# Side-chain substitutions in a minibinder directed at a bacterial ABC transporter ATPase

The target is a bacterial protein annotated as an ABC transporter ATPase, and the sequence studied may represent a single domain. Its binding site spans helices, strands and loops, and presents aromatic and aliphatic side chains among charged and polar ones.

Target sequence: MNIPFKQIPATAKLWIYASNRKLTGLEQDSILAKGATFVTNWTAHQQQLKAAFTILHDVFLIVAVDENYNEVSGCGIDKSIHFMQDIDREYNLNLFNRLQIELFINNELLLTNKQKLAVLLQEGTVNDQTLVFNKTVTDKDSFDKYFQKKLGQSWVYPSLKALQTN

Starting sequence of the 75-residue binder: QRRRRRRRSRELAEEAEREYYRFLSNSDYDKLKKLALEFYKKFKDLFDDEDDDYLDYYYYKFKQNGLDFKELLKQ

The predicted pose of the binder on its target:
């Protein structure tokens, strides 16, 4: 069962993947159609899952499942990973690079990495209060609250800070 | 050597994703603890600086869900 992402309950589990580039409007239309087909046909133990698929900020592909109806199971999770691998391969998006960091600088989305971010931190272009996207959230409630997080509270900050020179 | 390392790191990220999702689907805490420790040991023993970043990412992600690998390894 395919439902709108904004109607997914607070307890729903979700997975966030990030493209290595901004998707074109045509690419997003194609991926959204494939995601709707995937979610519509998505089953675990031959039972229909209640789920959503969306794209945010031209970069984030998000799968969410409402387990109050049916649990996704390991088999269902593998099906969603295979779907994402197919999208990754078709569009060349590097969706499984968890180490990519995404943030707005001057209202433009920057896709970057720890090494480049260390330079921005040294230059003062960003600081520990700068918001970065947080792909580590695992449910809709945490997504609604913490999809952006201060750099100083992010997974990358301890090792990023260690790269700074006095 | 660097191309092989990047391919291996990508393969391990996909494997880590599968293990993480199995964590989310499992209600038995002792089994989750065992899987999380196996994941951490696998990554800790296999890779260099880039793989350390993956360990930081998944350590942070698991810790936010109540599983602190570093504390569990002290037991």
């Amino acid at each position: 069962m395919n439902i709108p992402f904004k109607q997914i309950p607070a307890t729903a589990k979700l997975w966030i993947y990030a493209s290595n580039r901004k998707l074109t409007g045509l690419e997003q239309d194609s991926i959204l159609a494939k995601g709707a087909t995937f979610v519509t046909n998505w089953t675990a133990h031959q039972q229909q899952l209640k789920a959503a698929f969306t794209i945010l900020h031209d970069v984030f592909l998000i799968v969410a499942v409402d387990e109050n109806y049916n649990e996704v199971s390991g088999c269902g999770i593998d099906k969603s990973i295979h779907f994402m691998q197919d999208i990754d391969r078709e569009y060349n998006l590097n969706l499984f690079n968890r180490l990519q960091i995404e943030l707005f600088i001057n209202n433009e989305l920057l896709l970057t990495n720890k090494q480049k971010l260390a330079v921005l931190l040294q230059e003062g272009t960003v600081n520990d209060q700068t918001l970065v996207f947080n792909k580590t959230v695992t449910d809709k409630d945490s997504f609604d609250k913490y999809f952006q997080k201060k750099l100083g509270q992010s997974w990358v900050y301890p090792s990023l800070k260690a790269l700074q020179t006095n | 050597q660097r191309r092989r390392r990047r391919r291996r790191s990508r393969e391990l990220a996909e494997e880590a994703e599968r293990e993480y999702y199995r964590f989310l689907s499992n209600s038995d805490y002792d089994k989750l603890k065992k899987l999380a420790l196996e994941f951490y040991k696998k990554f800790k023993d296999l890779f260099d600086d880039e793989d350390d970043d993956y360990l930081d990412y998944y350590y942070y992600k698991f810790k936010q869900n109540g599983l602190d690998f570093k504390e569990l390894l002290k037991q």

In the starting design, binder helix 1 lies against target W15, I77, I81 and F96, while helix 3 meets target R98, L99, K114, T136 and W155. All structures here are generated by a model, and the effects on binding are computed from them rather than measured. Each mutant is made from, and compared with, the best design so far, called the current lead. Mutations always refer to the binder.

## K61I

K61I is predicted to strengthen binding and becomes the current lead. In helix 3, isoleucine touches target T136 just as lysine did, while binder D56 loses contact with target W155. An uncharged, branched side chain may suit the threonine's methyl group better, although the contacts alone do not explain the gain.

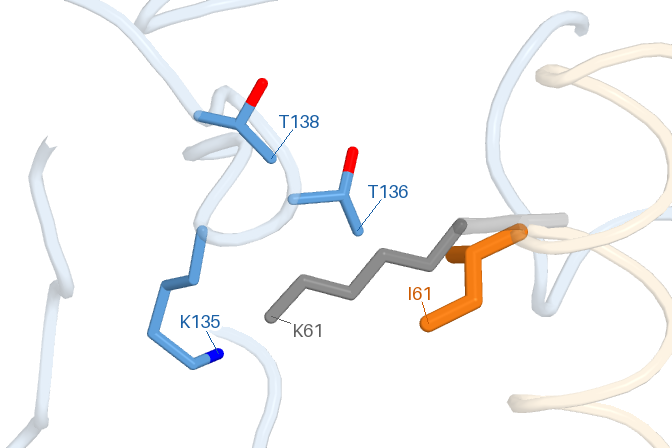
Binder K61I near target K135, T136 and T138, with the old side chain in gray, the new one in orange and target residues in blue. Here and below, any dashes link polar atoms that lie close in one sampled model; the text counts only contacts that most of the models share.

## Y57D

With Y57D, predicted binding is far weaker, and the mutation is dropped. The tyrosine in helix 3 rests against target R98, T136 and W155, whereas the mutant cannot be placed reliably on the target. Aspartate is probably too short and polar to replace the ring, even with an arginine nearby.

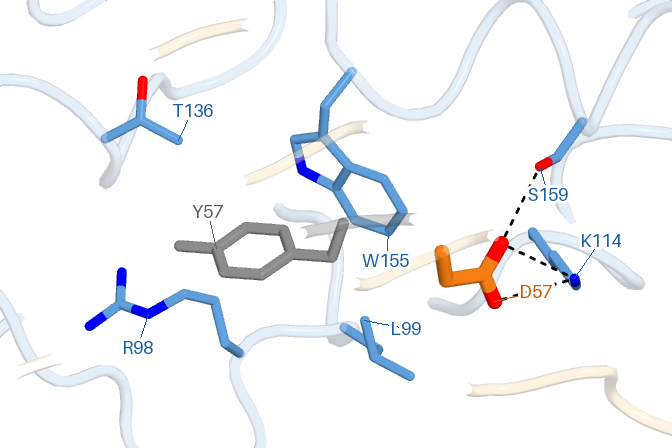
Binder Y57D with target R98, L99, T136 and W155.

## E17W + L46R

E17W + L46R outperforms the current lead in silico, and both mutations are retained. In helix 1, tryptophan gives up the glutamate's salt bridge to target R98 but lies against target W15, Y17, F96 and R98, preserving a hydrogen bond to that tyrosine. Binder Y57 also gains a hydrogen bond to target R98 and contact with L99. Loop position 46 makes no lasting target contact in either form. An indole among aromatic neighbors is thus a plausible source of the gain, but neither mutation is tested alone.

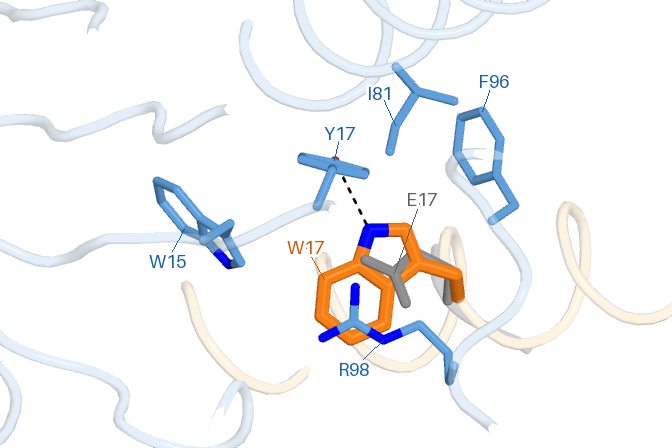
Binder E17W with target W15, Y17, F96 and R98.

## Y54V

Y54V is predicted to weaken binding and is not kept. This helix 3 tyrosine hydrogen-bonds to target N97 and the backbone of R98, and touches R98 and L99. Valine retains only the L99 contact, suggesting that this target loop favors a longer side chain with a polar tip.

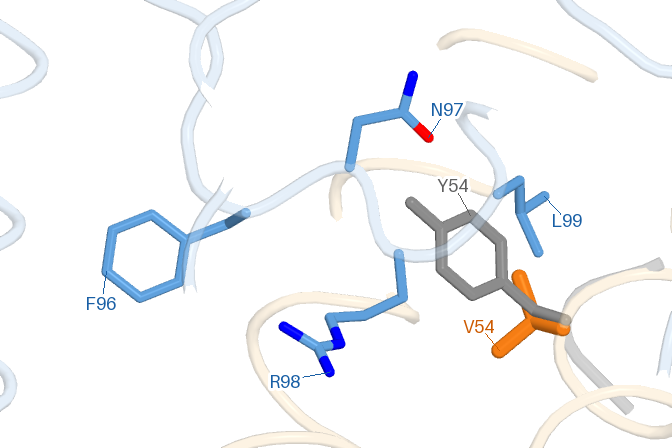
Binder Y54V with target F96, N97, R98 and L99.

## Y57I

Y57I is predicted to destabilize the complex severely, so the current lead stands. The tyrosine hydrogen-bonds to target R98 and contacts R98, L99, T136 and W155; with isoleucine, no dependable binding mode emerges. Since aspartate fares similarly, neither negative charge nor hydrophobicity seems to substitute for the broad ring and its hydroxyl.

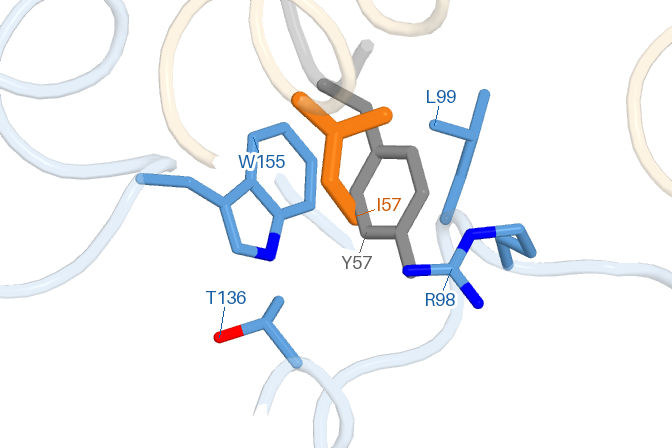
Binder Y57I with target R98, L99, T136 and W155.

## R18Y + D53P

R18Y + D53P is far inferior by the score and is discarded. In the current lead, R18 in helix 1 forms a salt bridge with target D78, while D53 in helix 3 forms one with target K114 and touches L99 and W155. Both charges are removed, and the mutant's position on the target is uncertain, so this result cannot apportion the loss.

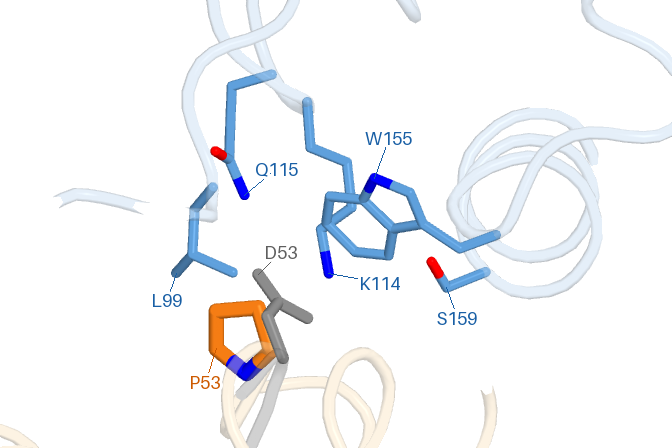
Binder D53P with target L99, K114 and W155.

## Y21I

Predicted binding is stronger with Y21I, which becomes the current lead. Isoleucine in helix 1 keeps the tyrosine's contacts with target W15, I77 and I81 but loses its hydrogen bond to S80. That bond appears dispensable, and a compact aliphatic side chain may fit this hydrophobic patch more comfortably.

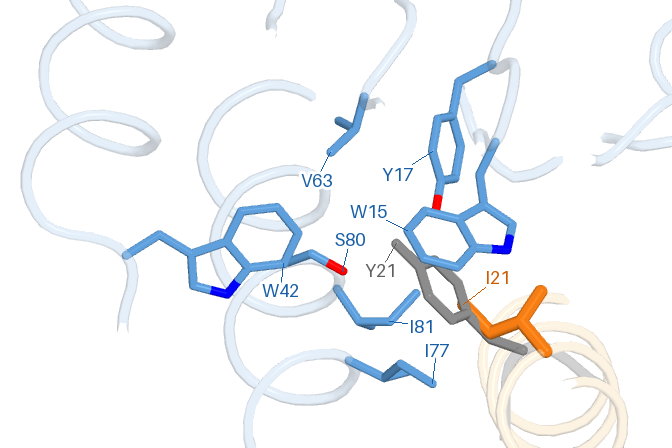
Binder Y21I with target W15, I77, S80 and I81.

## D53P

On its own, D53P underperforms by a wide margin in silico and is rejected. Proline still touches target L99 and W155, but the salt bridge and packing with K114 disappear, as does the distant salt bridge between binder R10 and target D88. The missing charge is a likely cause, and proline may also disturb the beginning of helix 3. This mutation could be enough to explain the earlier result with R18Y + D53P.

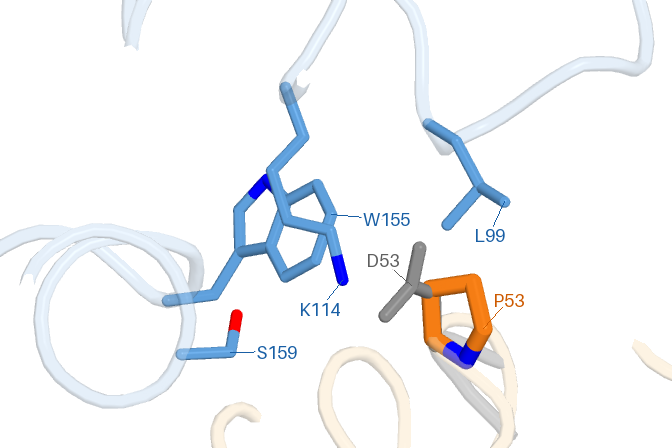
Binder D53P beside target L99, K114, W155 and S159.

## W17V + S25N + Y60F

W17V + S25N + Y60F is predicted to weaken binding, and none of its mutations is retained. Valine keeps contact with target F96 and R98 but no longer reaches target W15 or Y17. In helix 3, phenylalanine stays against target S154 and W155 but lacks the tyrosine's hydrogen bonds to K149 and the Q153 backbone. Binder Y54 also loses packing against target R98. In helix 1, N25 hydrogen-bonds to target K13 and contacts I77, both of which serine only grazed, but this apparently does not compensate.

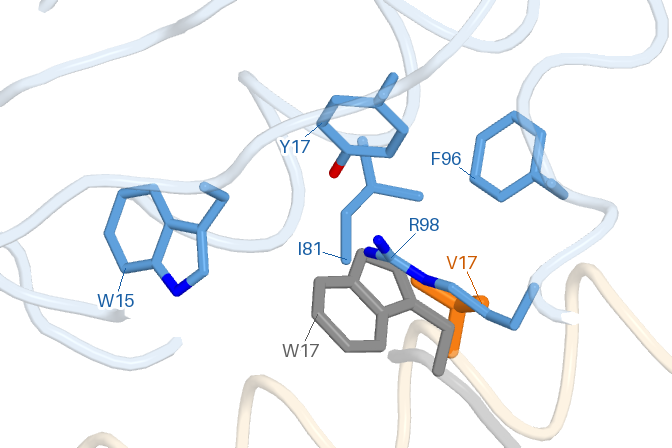
Binder W17V with target W15, Y17, F96 and R98.

## R10K + E14Y + R18H

R10K + E14Y + R18H, all in helix 1, is inferior by the score and is set aside. Lysine fails to maintain the salt bridge from R10 to target D88. Tyrosine preserves the glutamate's contacts with target Q85 and F96 and adds I81. Histidine also touches target I81, but replaces the salt bridge to D78 with a hydrogen bond. The lost ion pairs may outweigh the added packing, although the individual effects are unresolved.

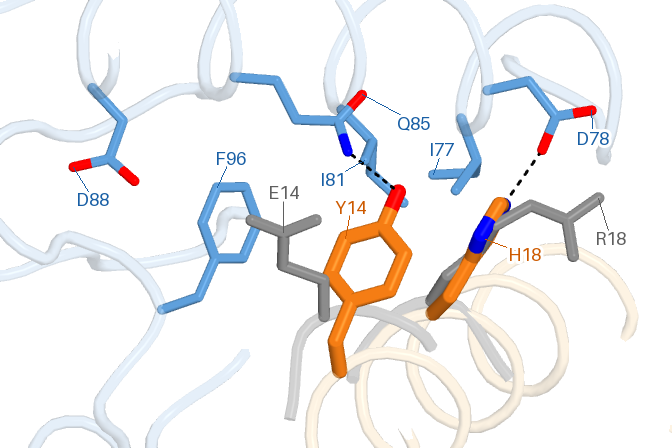
Binder E14Y and R18H with target D78, I81, Q85, D88 and F96.

## E14V

E14V leaves predicted binding essentially unchanged, and the current lead stays. Valine still touches target Q85 and F96 and removes a negative charge close to target D88. However, the hydrogen bond to Q85 is lost, along with the salt bridge from binder R10 to D88. These effects may roughly cancel.

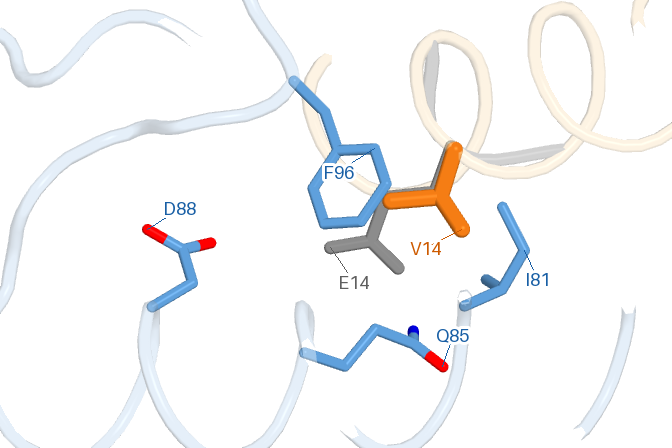
Binder E14V with target Q85, D88 and F96.

## Y60F

Y60F alone performs about as well as the current lead in silico and is not adopted. The ring remains against target S154 and W155, so the lost hydrogen bonds to K149 and the Q153 backbone seem to contribute little. By inference, the decline with W17V + S25N + Y60F involves one or both of the other mutations.

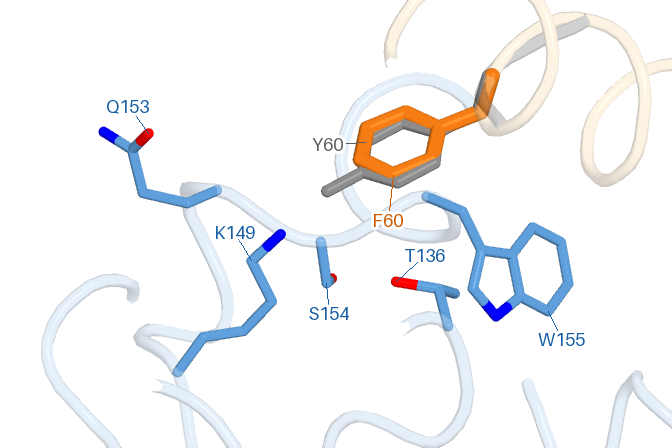
Binder Y60F with target K149, Q153, S154 and W155.

## W17E + D53M + Q64S

W17E + D53M + Q64S is predicted to destabilize the complex greatly and is discarded. It removes the indole beside target W15, Y17, F96 and R98, eliminates the charge paired with target K114, and shortens the helix 3 glutamine that hydrogen-bonds to target T136. No reliable arrangement of the complex results. Both contacting helices are altered, and no single mutation can be blamed.

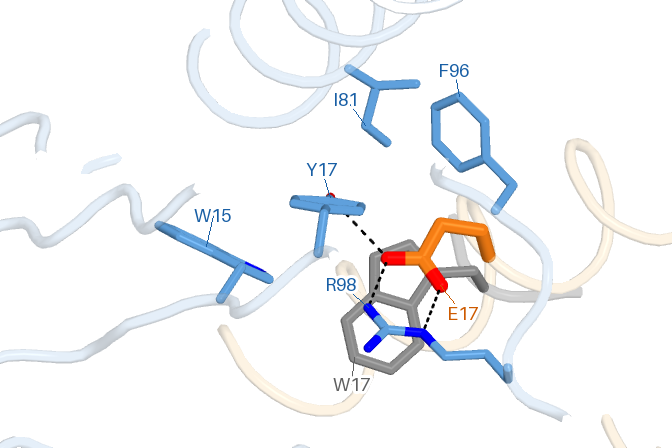
Binder W17E with target W15, Y17, F96 and R98.

## E14Q

With E14Q, predicted binding is about the same, so the current lead is unchanged. Glutamine keeps the hydrogen bond to target Q85 and the contact with F96 without placing a like charge near D88. Binder L24 gains a backbone hydrogen bond to target K13. As with valine, neutralizing position 14 seems to offer little by itself.

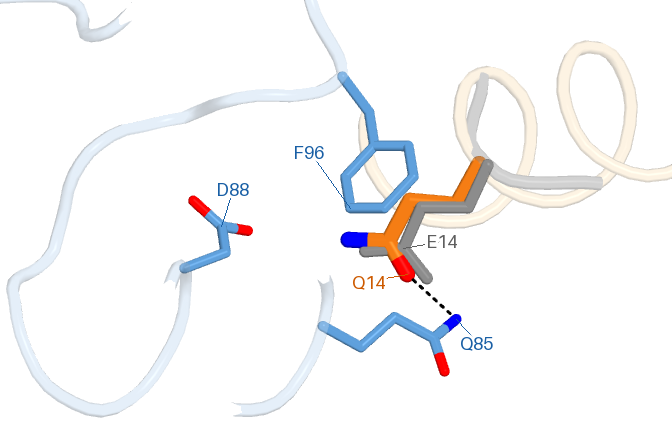
Binder E14Q with target Q85, D88 and F96.

## L12T + E14V + N65Q

L12T + E14V + N65Q is superior by the score, and all three mutations enter the current lead. Valine again touches target Q85 and F96, giving up the hydrogen bond and the charge near D88. Neither position 12 in helix 1 nor position 65 in helix 3 contacts the target consistently, before or after, but binder loop residue D51 gains a salt bridge to target K114. Because E14V alone makes little difference, the gain presumably requires at least one of the other mutations, perhaps acting indirectly.

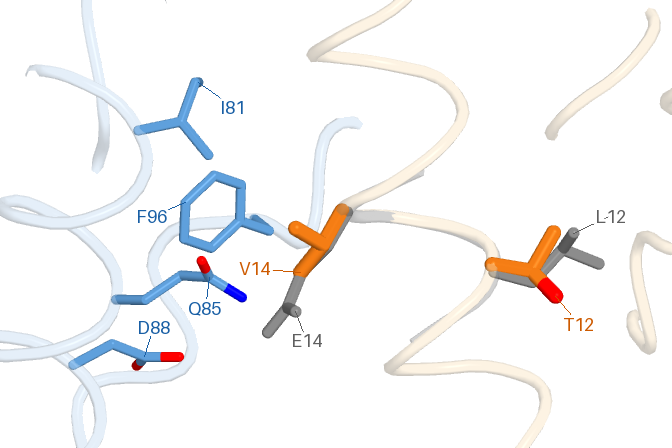
Binder E14V and L12T, with target I81, Q85, D88 and F96.

## Y54V + Y57E

Y54V + Y57E is predicted to weaken binding drastically and is rejected. Together, the tyrosines hydrogen-bond along the target loop from F96 to R98 and cover R98, L99, T136 and W155. Without them, the binder finds no convincing position. This agrees with the single mutants at both sites and suggests that a possible ion pair between glutamate and target R98 cannot replace the rings.

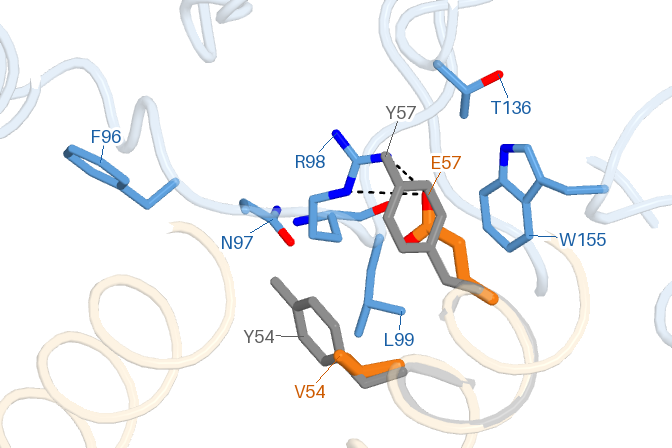
Binder Y54V and Y57E with target N97, R98, L99, T136 and W155.

## W17R + R18K + Y60E

Predicted binding is much weaker for W17R + R18K + Y60E, which is not kept. Arginine hydrogen-bonds to the backbone of target I16 and still touches F96 and R98, but loses target W15 and Y17 and brings positive charge close to R98. K18 forms a salt bridge with target D78 in place of the arginine's contact with I81, while E60 retains only target W155. Binder D51 loses its salt bridge to target K114, and D53 its packing there. Exchanging aromatic rings for charges probably costs more than the new polar interactions return, though the mutations are not separated.

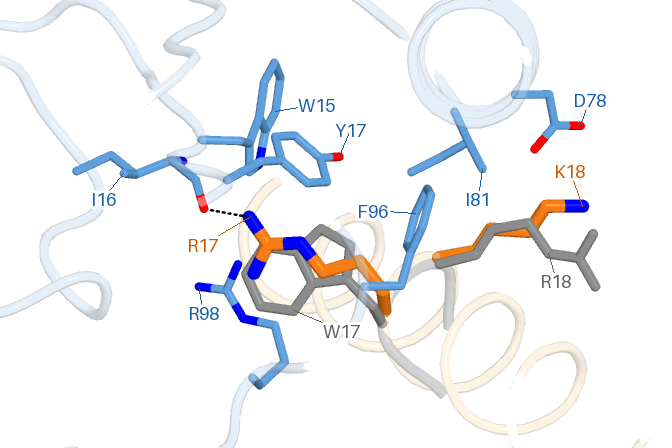
Binder W17R and R18K with target W15, I16, Y17, D78, F96 and R98.

## The final design and what the target favors

The best design overall is the lead obtained with L12T + E14V + N65Q, which also carries K61I, E17W, L46R and Y21I. It far outperforms the starting design in silico, and its interface is predicted with confidence.

Final sequence: QRRRRRRRSRETAVEAWREYIRFLSNSDYDKLKKLALEFYKKFKDRFDDEDDDYLDYYYYIFKQQGLDFKELLKQ

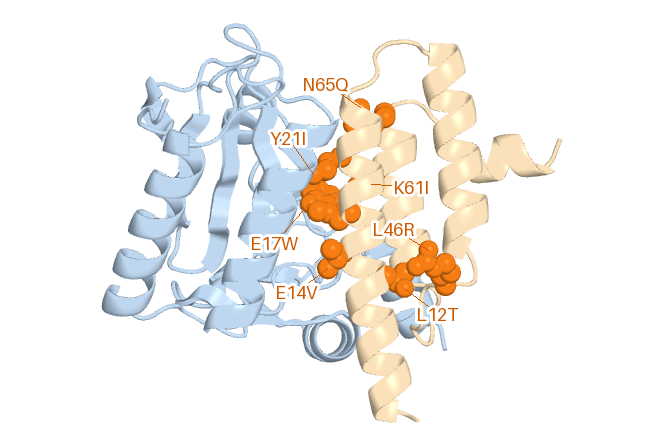
The final complex, with the target in pale blue, the binder in pale orange and side chains that differ from the start as orange spheres.

On binder helix 3, the predictions favor tyrosines at positions 54 and 57, where rings and hydroxyls engage the target surface around R98 and L99. Aspartate is favored at 53, paired with target K114 and supported by binder D51. Position 60 accepts tyrosine or phenylalanine against target W155, and isoleucine is preferred to lysine at 61, beside target T136.

On helix 1, the predictions favor isoleucine at 21 against target W15, I77 and I81. Tryptophan appears to suit the aromatic surroundings of position 17, although that evidence comes entirely from combined mutations. Position 14 tolerates glutamate, glutamine or valine. Binder R10 and R22 complement target D88 and D78 in the final model, but their separate contributions are untested.

The changes most clearly disfavored by the predictions are small aliphatic or acidic replacements at 57, valine at 54 and proline at 53. More tentatively, the predictions argue against exchanging the rings at 17 and 60 for charged side chains.